Researcher: The target is a DUF6504 family protein from Rhodobacterales: MPRPLLLWRPEPVTAPDTPRPPRTFRWRGRDWQASAQTGPERIAPEWWLDDPDWRSGPRDYWRVDTDRGERLWLFYAHGGATSSGWFCQGSFA

The starting nanobody, numbered sequentially, is: EVQLQASGGGFVQPGGSLRLSCAASGYLGSLPAVGWFRQAPGKEREFVSAINIRSPSSTYYADSVKGRFTISRDNSKNTVYLQMNSLRAEDTATYYCAPVLGITESGKPLVLDYWGQGTQVTVSS

Here is the predicted structure of the unmutated complex.
């Protein structure tokens, strides 16, 4: 059964504040385990300078396959002093 | 949840113009960006253009279409447009629109692999 494409505004992920993608993380009130991780792909922050979501610095996007069969877009925001961390922005087939 | 539908294709002579529409089934403003892509028979799908939804002056174009195509957003109609001018035979393709997470420093769009129906553009004398 094909899965619909889902994108949403970035949602925080509870994980260590480090650019390496987490093997385990908490998101939407659940614990997740990554089975595979592909990346990073860094998005250029100057293209998005006027967007409040990007003022925190560059984002490194990772495709993450989970043990539950979900495929998620996670990103690490490199941020300034107040905004670094891991986020989830979508899922796909 | 937002789904995108491309429309507005047709037959046009070289040098002509067409405007494609990408209508959203939900609130367009929930997306970071929208991009246009095209695929001709026997060729790989290629990136055409993208627009930042929150900052519509932030646009990107493939070199092959710069100066001829214009991407835009109509805030009142929940729709992204691709205005195609000075069309050439090489622009013949099925055109698709899709959500885009962003553009990398090398100019590569980050897109999802799942695609909806496209709209056919045929440029022929």
């Amino acid at each position: 059964m094909p899965r619909p494409l889902l994108l949403w505004r970035p949602e925080p992920v509870t994980a260590p504040d480090t650019p390496r993608p987490p093997r385990t993380f908490r998101w939407r009130g659940r614990d997740w385990q990554a089975s595979a991780q592909t990346g990073p792909e860094r998005i250029a922050p100057e293209w998005w300078l006027d967007d409040p979501d990007w003022r925190s610095g560059p984002r490194d996007y990772w495709r993450v396959d989970t043990d539950r069969g979900e495929r998620l877009w996670l990103f690490y925001a490199h941020g300034g002093a107040t905004s670094s961390g891991w986020f989830c922005q979508g899922s796909f087939a | 949840e937002v789904q995108l539908q491309a429309s507005g294709g047709g037959f046009v002579q070289p040098g002509g113009s067409l405007r494609l529409s990408c209508a959203a089934s939900g609130y367009l403003g929930s997306l970071p960006a929208v991009g246009w892509f095209r695929q001709a028979p026997g060729k790989e799908r290629e990136f055409v253009s993208a627009i930042n939804i929150r900052s519509p002056s932030s646009t990107y174009y493939a070199d092959s279409v710069k100066g001829r195509f214009t991407i835009s957003r109509d805030n009142s109609k929940n729709t992204v447009y691709l205005q195609m001018n000075s069309l050439r035979a090489e622009d013949t393709a099925t055109y698709y629109c899709a959500p885009v997470l962003g553009i990398t420093e090398s100019g590569k769009p980050l897109v999802l692999d799942y695609w909806g129906q496209g709209t056919q553009v045929t440029v022929s004398s």

Modeller: All structures and effects on binding here are computed from predictions of the interface, not measured.

Researcher: What happens with R to G at position 54 and S to P at 58, both in CDR2?

Modeller: Predicted affinity is lower. Binder R54 forms salt bridges with target D51 and D53, while S58 grazes target W47. The variant has no reliable pose, so its contacts are unknown, though glycine cannot supply that charge pairing. The starting sequence remains the working design.

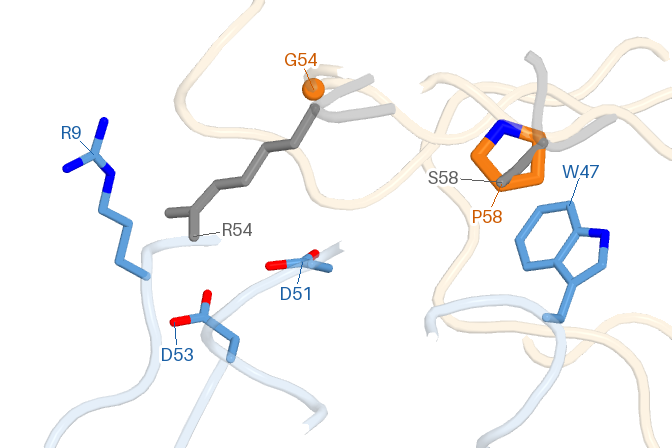
Positions 54 (R to G) and 58 (S to P), overlaid on the earlier pose near target R9, W47, D51 and D53, with old side chains gray, new ones orange and target residues blue. Here and below, any dashes link polar atoms that lie close in one sampled model; only those that persist from model to model count as bonds in the text.

Researcher: And S to V at 58, with K to R at 108 and Y to V at 114 in CDR3?

Modeller: These substitutions are expected to enhance affinity, and all enter the working design. Binder V58 now packs against target W47, R108 keeps the salt bridge to target E41, and V114 rests on target P4, where tyrosine only brushed L5. The added nonpolar contact may help, but no substitution is isolated.

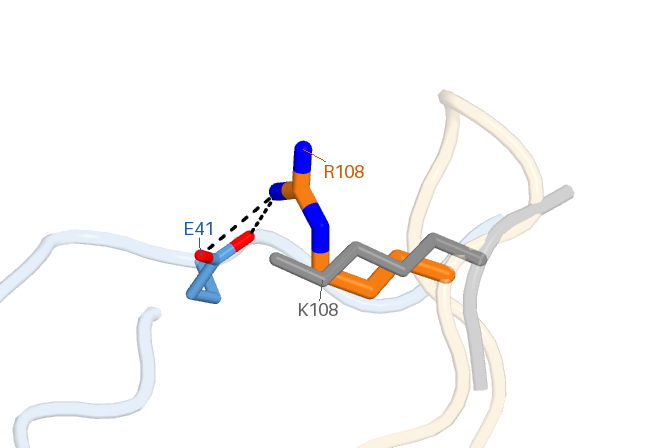
K to R at position 108, beside target E41.

Researcher: What about L to I at 31 in CDR1 and L to P at 112 in CDR3?

Modeller: Predicted affinity drops, so neither is kept. Binder I31 gains contact with target L7. P112 settles on target L5, whereas leucine lightly touched P4, L6, W73 and F92. The pose shifts, and binder L101 loses target Q89. Proline restricts the backbone and lacks an amide hydrogen, which may suit this stretch poorly.

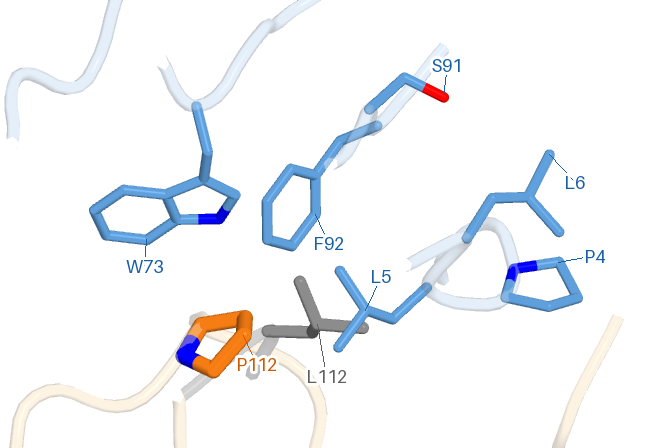
L to P at position 112, with target P4, L5, L6, W73, S91 and F92.

Researcher: How do G to P at 29 and A to G at 33 fare in CDR1?

Modeller: Predicted affinity is higher, and both join the working design. Binder position 29 loses a faint contact with target W8, and 33 now only skims target W47. On that tryptophan, binder Y60 gains packing as A50 loses it. These contacts do not readily explain the gain.

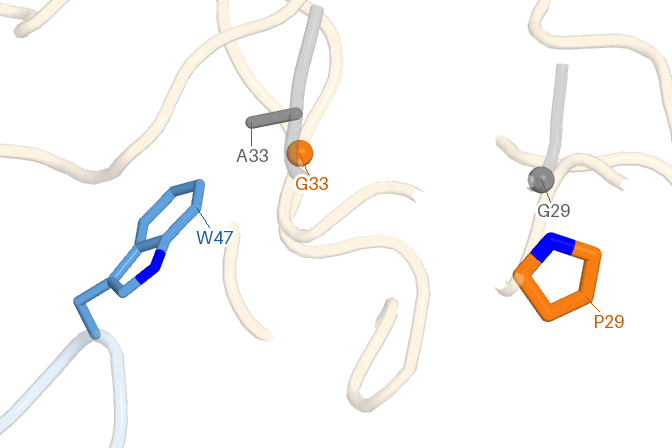
A to G at position 33 and G to P at 29, with target W47.

Researcher: Suppose L to I at 31 comes with L to T at 112.

Modeller: That pair is expected to enhance affinity and is carried forward. Binder position 31 gives up its contact with target W8. T112 trades packing on target L6 and W73 for packing on L7 and a backbone hydrogen bond with A93. Binder P99 and L101 also reach L7, and D113 regains a salt bridge with target R63. Since I31 also appeared alongside P112, position 112 plausibly makes the difference, although the backgrounds differ.

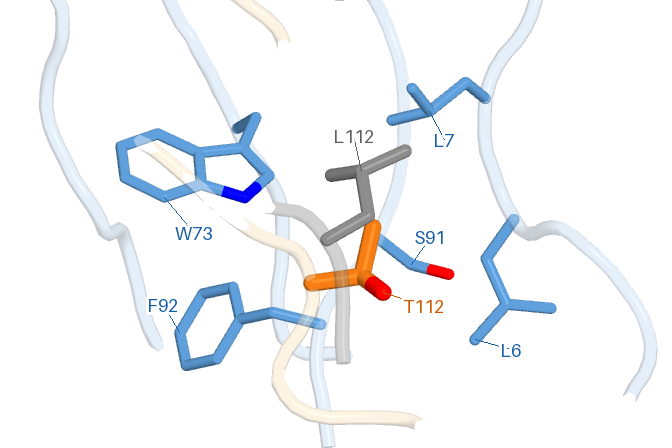
L to T at position 112, with target L6, L7, W73, S91 and F92.

Researcher: What of V to T at 58 and V to I at 100 in CDR3?

Modeller: Predicted affinity rises, and the working design takes both. Binder T58 still packs on target W47, while the longer I100 turns a glancing contact with W47 into packing. Binder Y60 adds a hydrogen bond to that residue's backbone, though R54 loses its salt bridge to target D51. Fuller enclosure of the tryptophan may explain the pair's effect.

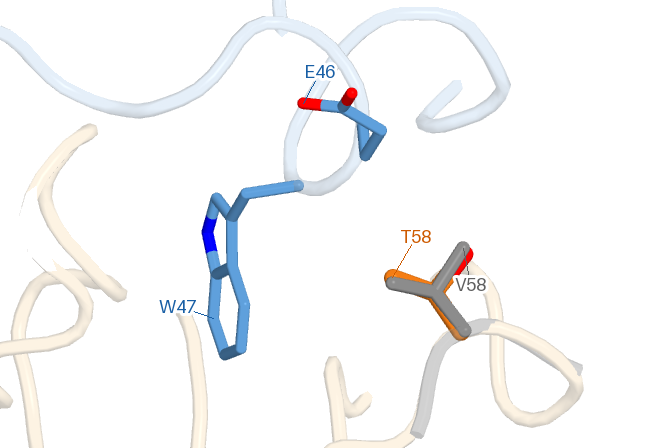
V to T at position 58, with target E46 and W47.

Researcher: And L to V at 101 with T to V at 112?

Modeller: Predicted affinity is much lower, and the working design stands. Binder L101 spans target L7, Y61, W73 and Q89; the shorter valine misses Q89. V112 keeps target L7 but loses the backbone bond to A93, and binder V111 loses its hydrogen bond to target W73. Valine resembles threonine in shape, so the hydroxyl may matter, but position 101 could equally be responsible.

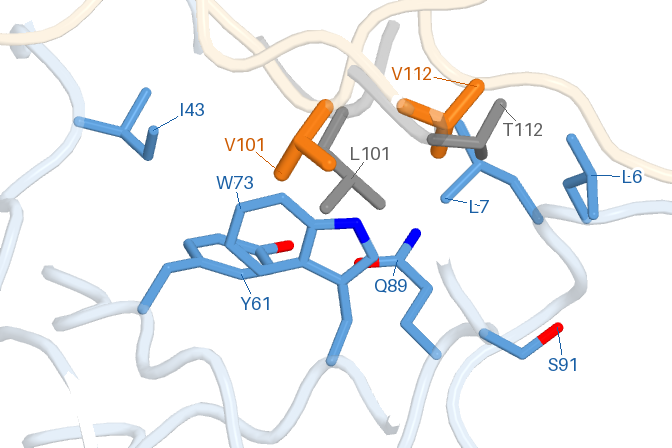
L to V at position 101 and T to V at 112, with target L6, L7, I43, Y61, W73, Q89 and S91.

Researcher: What does Y to R at 27 in CDR1 do with I to H at 100?

Modeller: The variant is expected to reduce affinity sharply and is set aside. Binder Y27 grazes target R9 and I100 packs on target W47, but no dependable pose emerges after the change. Arginine might repel R9, and polar histidine might fit poorly against W47.

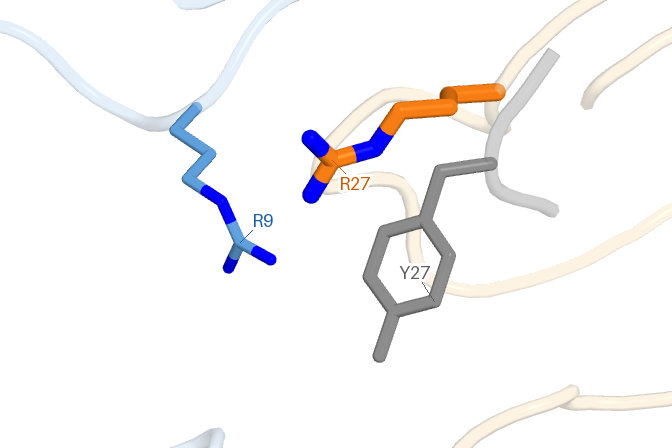
Y to R at position 27, overlaid on the earlier pose near target R9.

Researcher: How about E to Y at 105 and R to G at 108 in CDR3?

Modeller: Predicted affinity falls steeply, so both are dropped. Binder Y105 packs along target R42, I43 and A44 but lacks the backbone bond E105 made with R42. G108 forfeits the salt bridge to target E41. The pose moves, and binder V111 and T112 lose their hydrogen bonds to the target, suggesting that the disturbance spreads along CDR3.

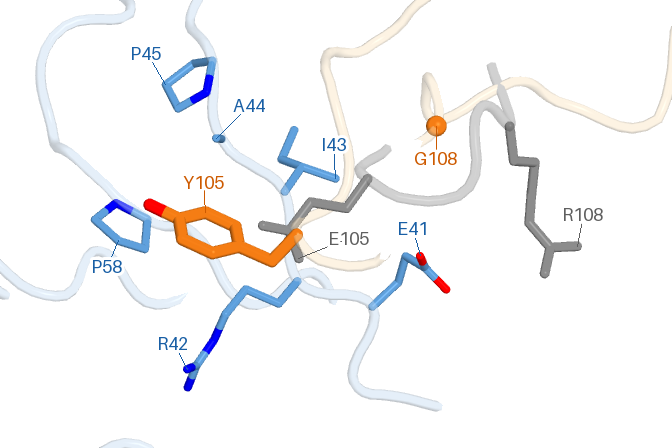
E to Y at position 105 and R to G at 108, with target E41, R42, I43, A44, P45 and P58.

Researcher: And P to A at 29 with I to L at 103 in CDR3?

Modeller: Predicted affinity is far lower; neither is retained. Binder position 29 loses only a faint touch on target R9. L103, like isoleucine, packs on target W47 and bonds to the backbone of A44. Elsewhere, binder S55 loses its hydrogen bond to target D50, and Y60 switches its bond from target W47 to E46. The local contacts hardly explain so large a loss.

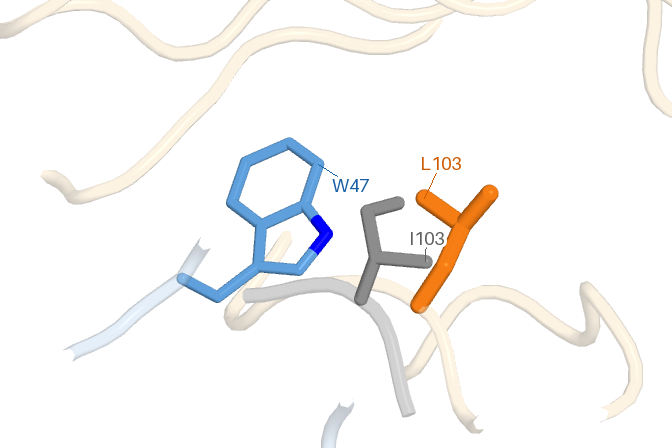
I to L at position 103, beside target W47.

Researcher: What follows from Y to W at 27, G to S at 33 and D to N at 113?

Modeller: A large reduction in affinity is expected, leaving the working design unchanged. Beforehand, binder Y27 and G33 just brush target R9 and W47 respectively, while D113 pairs with target R63. The variant cannot be placed with confidence. Neutral asparagine cannot form that salt bridge, which is one possible cause.

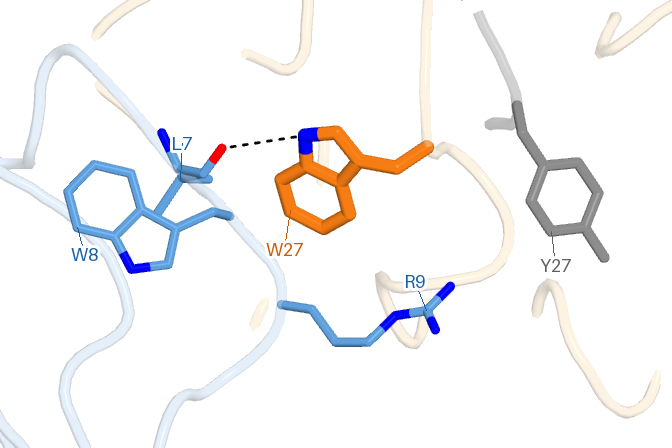
Y to W at position 27, with target L7, W8 and R9.

Researcher: What about N to T at 52 in CDR2 and L to I at 101?

Modeller: Predicted affinity is much lower, and the pair is discarded. Binder T52 still packs on target W47 but loses asparagine's hydrogen bonds to D51 and the W47 backbone. I101 misses target Q89, just as valine did. Both new side chains branch close to the backbone, which may limit their reach.

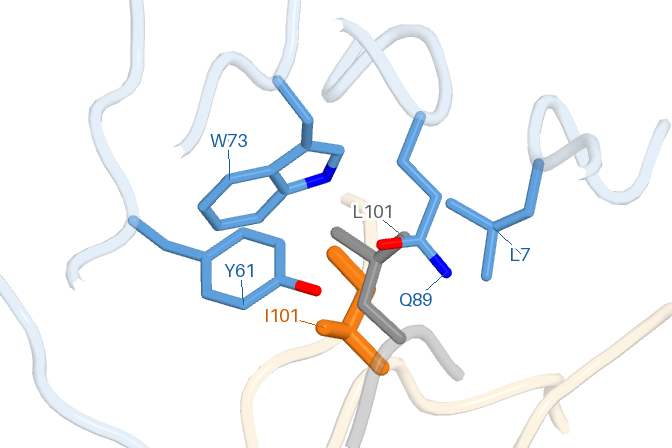
L to I at position 101, with target L7, Y61, W73 and Q89.

Researcher: And R to I at 54 with R to L at 108?

Modeller: These are expected to reduce affinity greatly and are not kept. Binder I54 packs on target D51 but loses the salt bridge to D53, and L108 has no lasting target contact in place of the bridge to E41. Binder N52 and S55 also lose hydrogen bonds to target D51 and D50. Nonpolar side chains seem ill suited to these acidic patches, even though I54 removes a positive charge near target R9.

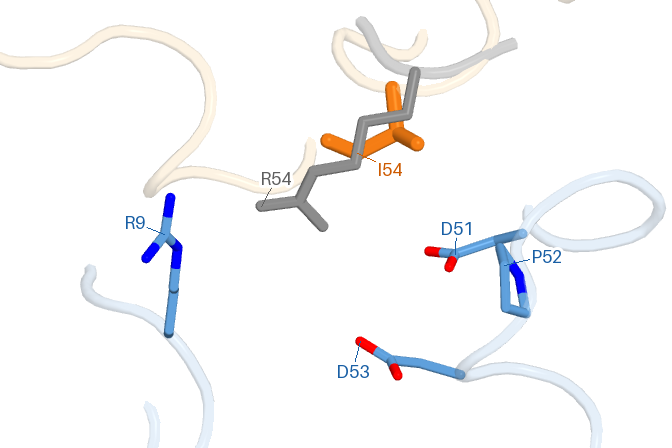
R to I at position 54, with target R9, D51, P52 and D53.

Researcher: How do I to L at 100 and E to D at 105 compare?

Modeller: Predicted affinity is far below the working design's, so both are rejected. Binder L100 only skims target L7 and W47, where isoleucine packed on W47. The shorter D105 keeps target A44 but loses its packing and backbone bond with R42. With charge and hydrophobicity preserved, shape and length probably matter here.

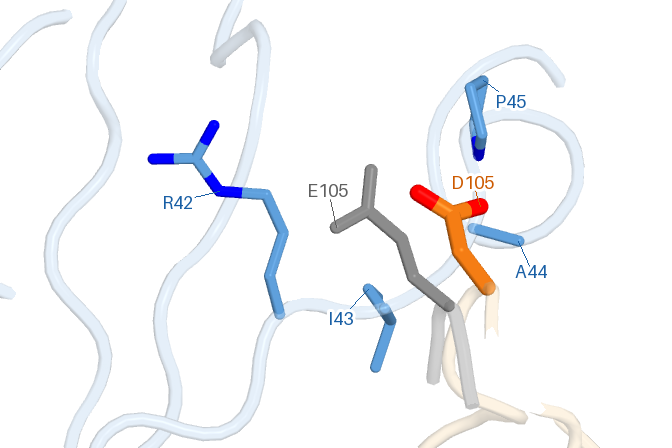
E to D at position 105, with target R42, I43, A44 and P45.

Researcher: What about S to H at 55 in CDR2 and D to W at 113?

Modeller: Predicted affinity drops sharply, and neither carries forward. Binder H55 bonds to target D51 and packs on D51 and P52, but loses serine's bond to the D50 backbone; binder N52 loses its own bond to D51. W113 exchanges the salt bridge with target R63 for packing on P4. The extra bulk apparently fails to replace those polar interactions.

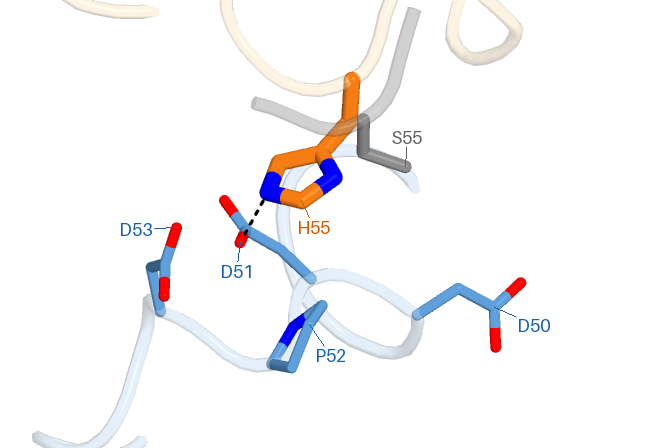
S to H at position 55, with target D50, D51, P52 and D53.

Researcher: And I to Y at 51 in CDR2 with R to L at 108?

Modeller: A steep loss of affinity is predicted, so the working design stays. Binder position 51 only grazes target W47 either way, but neighboring N52 loses its hydrogen bonds to target W47 and D51. L108 merely brushes target E41. Every variant lacking that salt bridge through a change at 108 has much lower predicted affinity, though each carries another substitution.

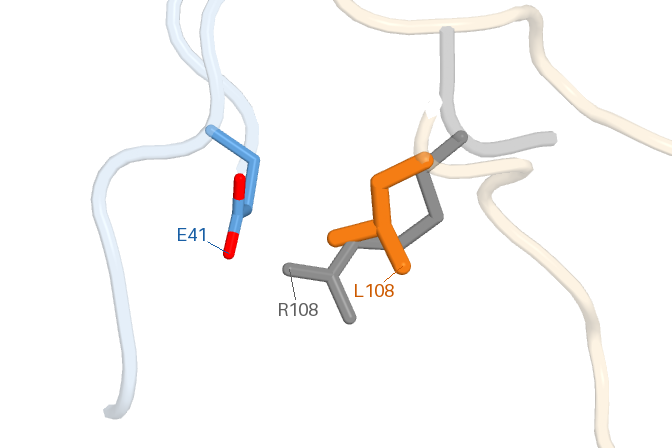
R to L at position 108, beside target E41.

Researcher: Which design comes out best overall?

Modeller: The one carrying P29, I31, G33, T58, I100, R108, T112 and V114. It has a confidently modelled interface and far higher predicted affinity than the start: EVQLQASGGGFVQPGGSLRLSCAASGYLPSIPGVGWFRQAPGKEREFVSAINIRSPSTTYYADSVKGRFTISRDNSKNTVYLQMNSLRAEDTATYYCAPILGITESGRPLVTDVWGQGTQVTVSS

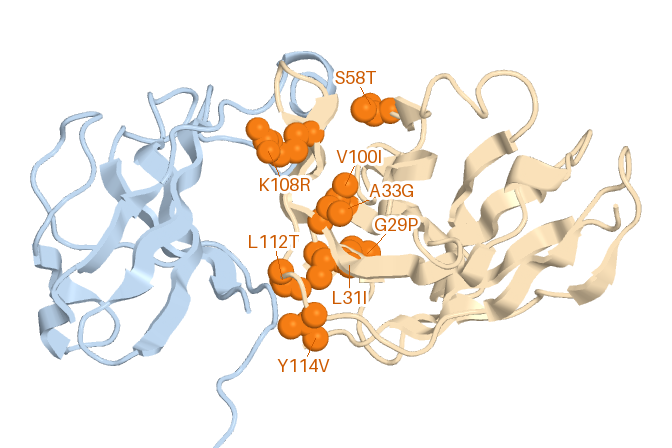
The final complex, with the target pale blue, the binder pale orange and side chains that differ from the start as orange spheres.

Researcher: What does this target want from a binder?

Modeller: The predictions favor enclosing target W47, which sits in a short helix, with isoleucines at binder 100 and 103, threonine at 58, and N52 and Y60 bonding to its backbone. Leucines at binder 101 and 110 cover target Y61 and W73, with L101 also reaching L7 and Q89. Binder E105, I103 and T112 pair backbones with target R42, A44 and A93 respectively.

Around that core they favor complementary charges: binder R54 for target D53, R108 for E41 and D113 for R63, plus a small polar S55 beside target D50. They disfavor removing those charges, proline at 112, replacing Y27, and even conservative swaps at 101, 103 or 105, or leucine at 100. Because the substitutions come in groups, each single-position preference remains an inference.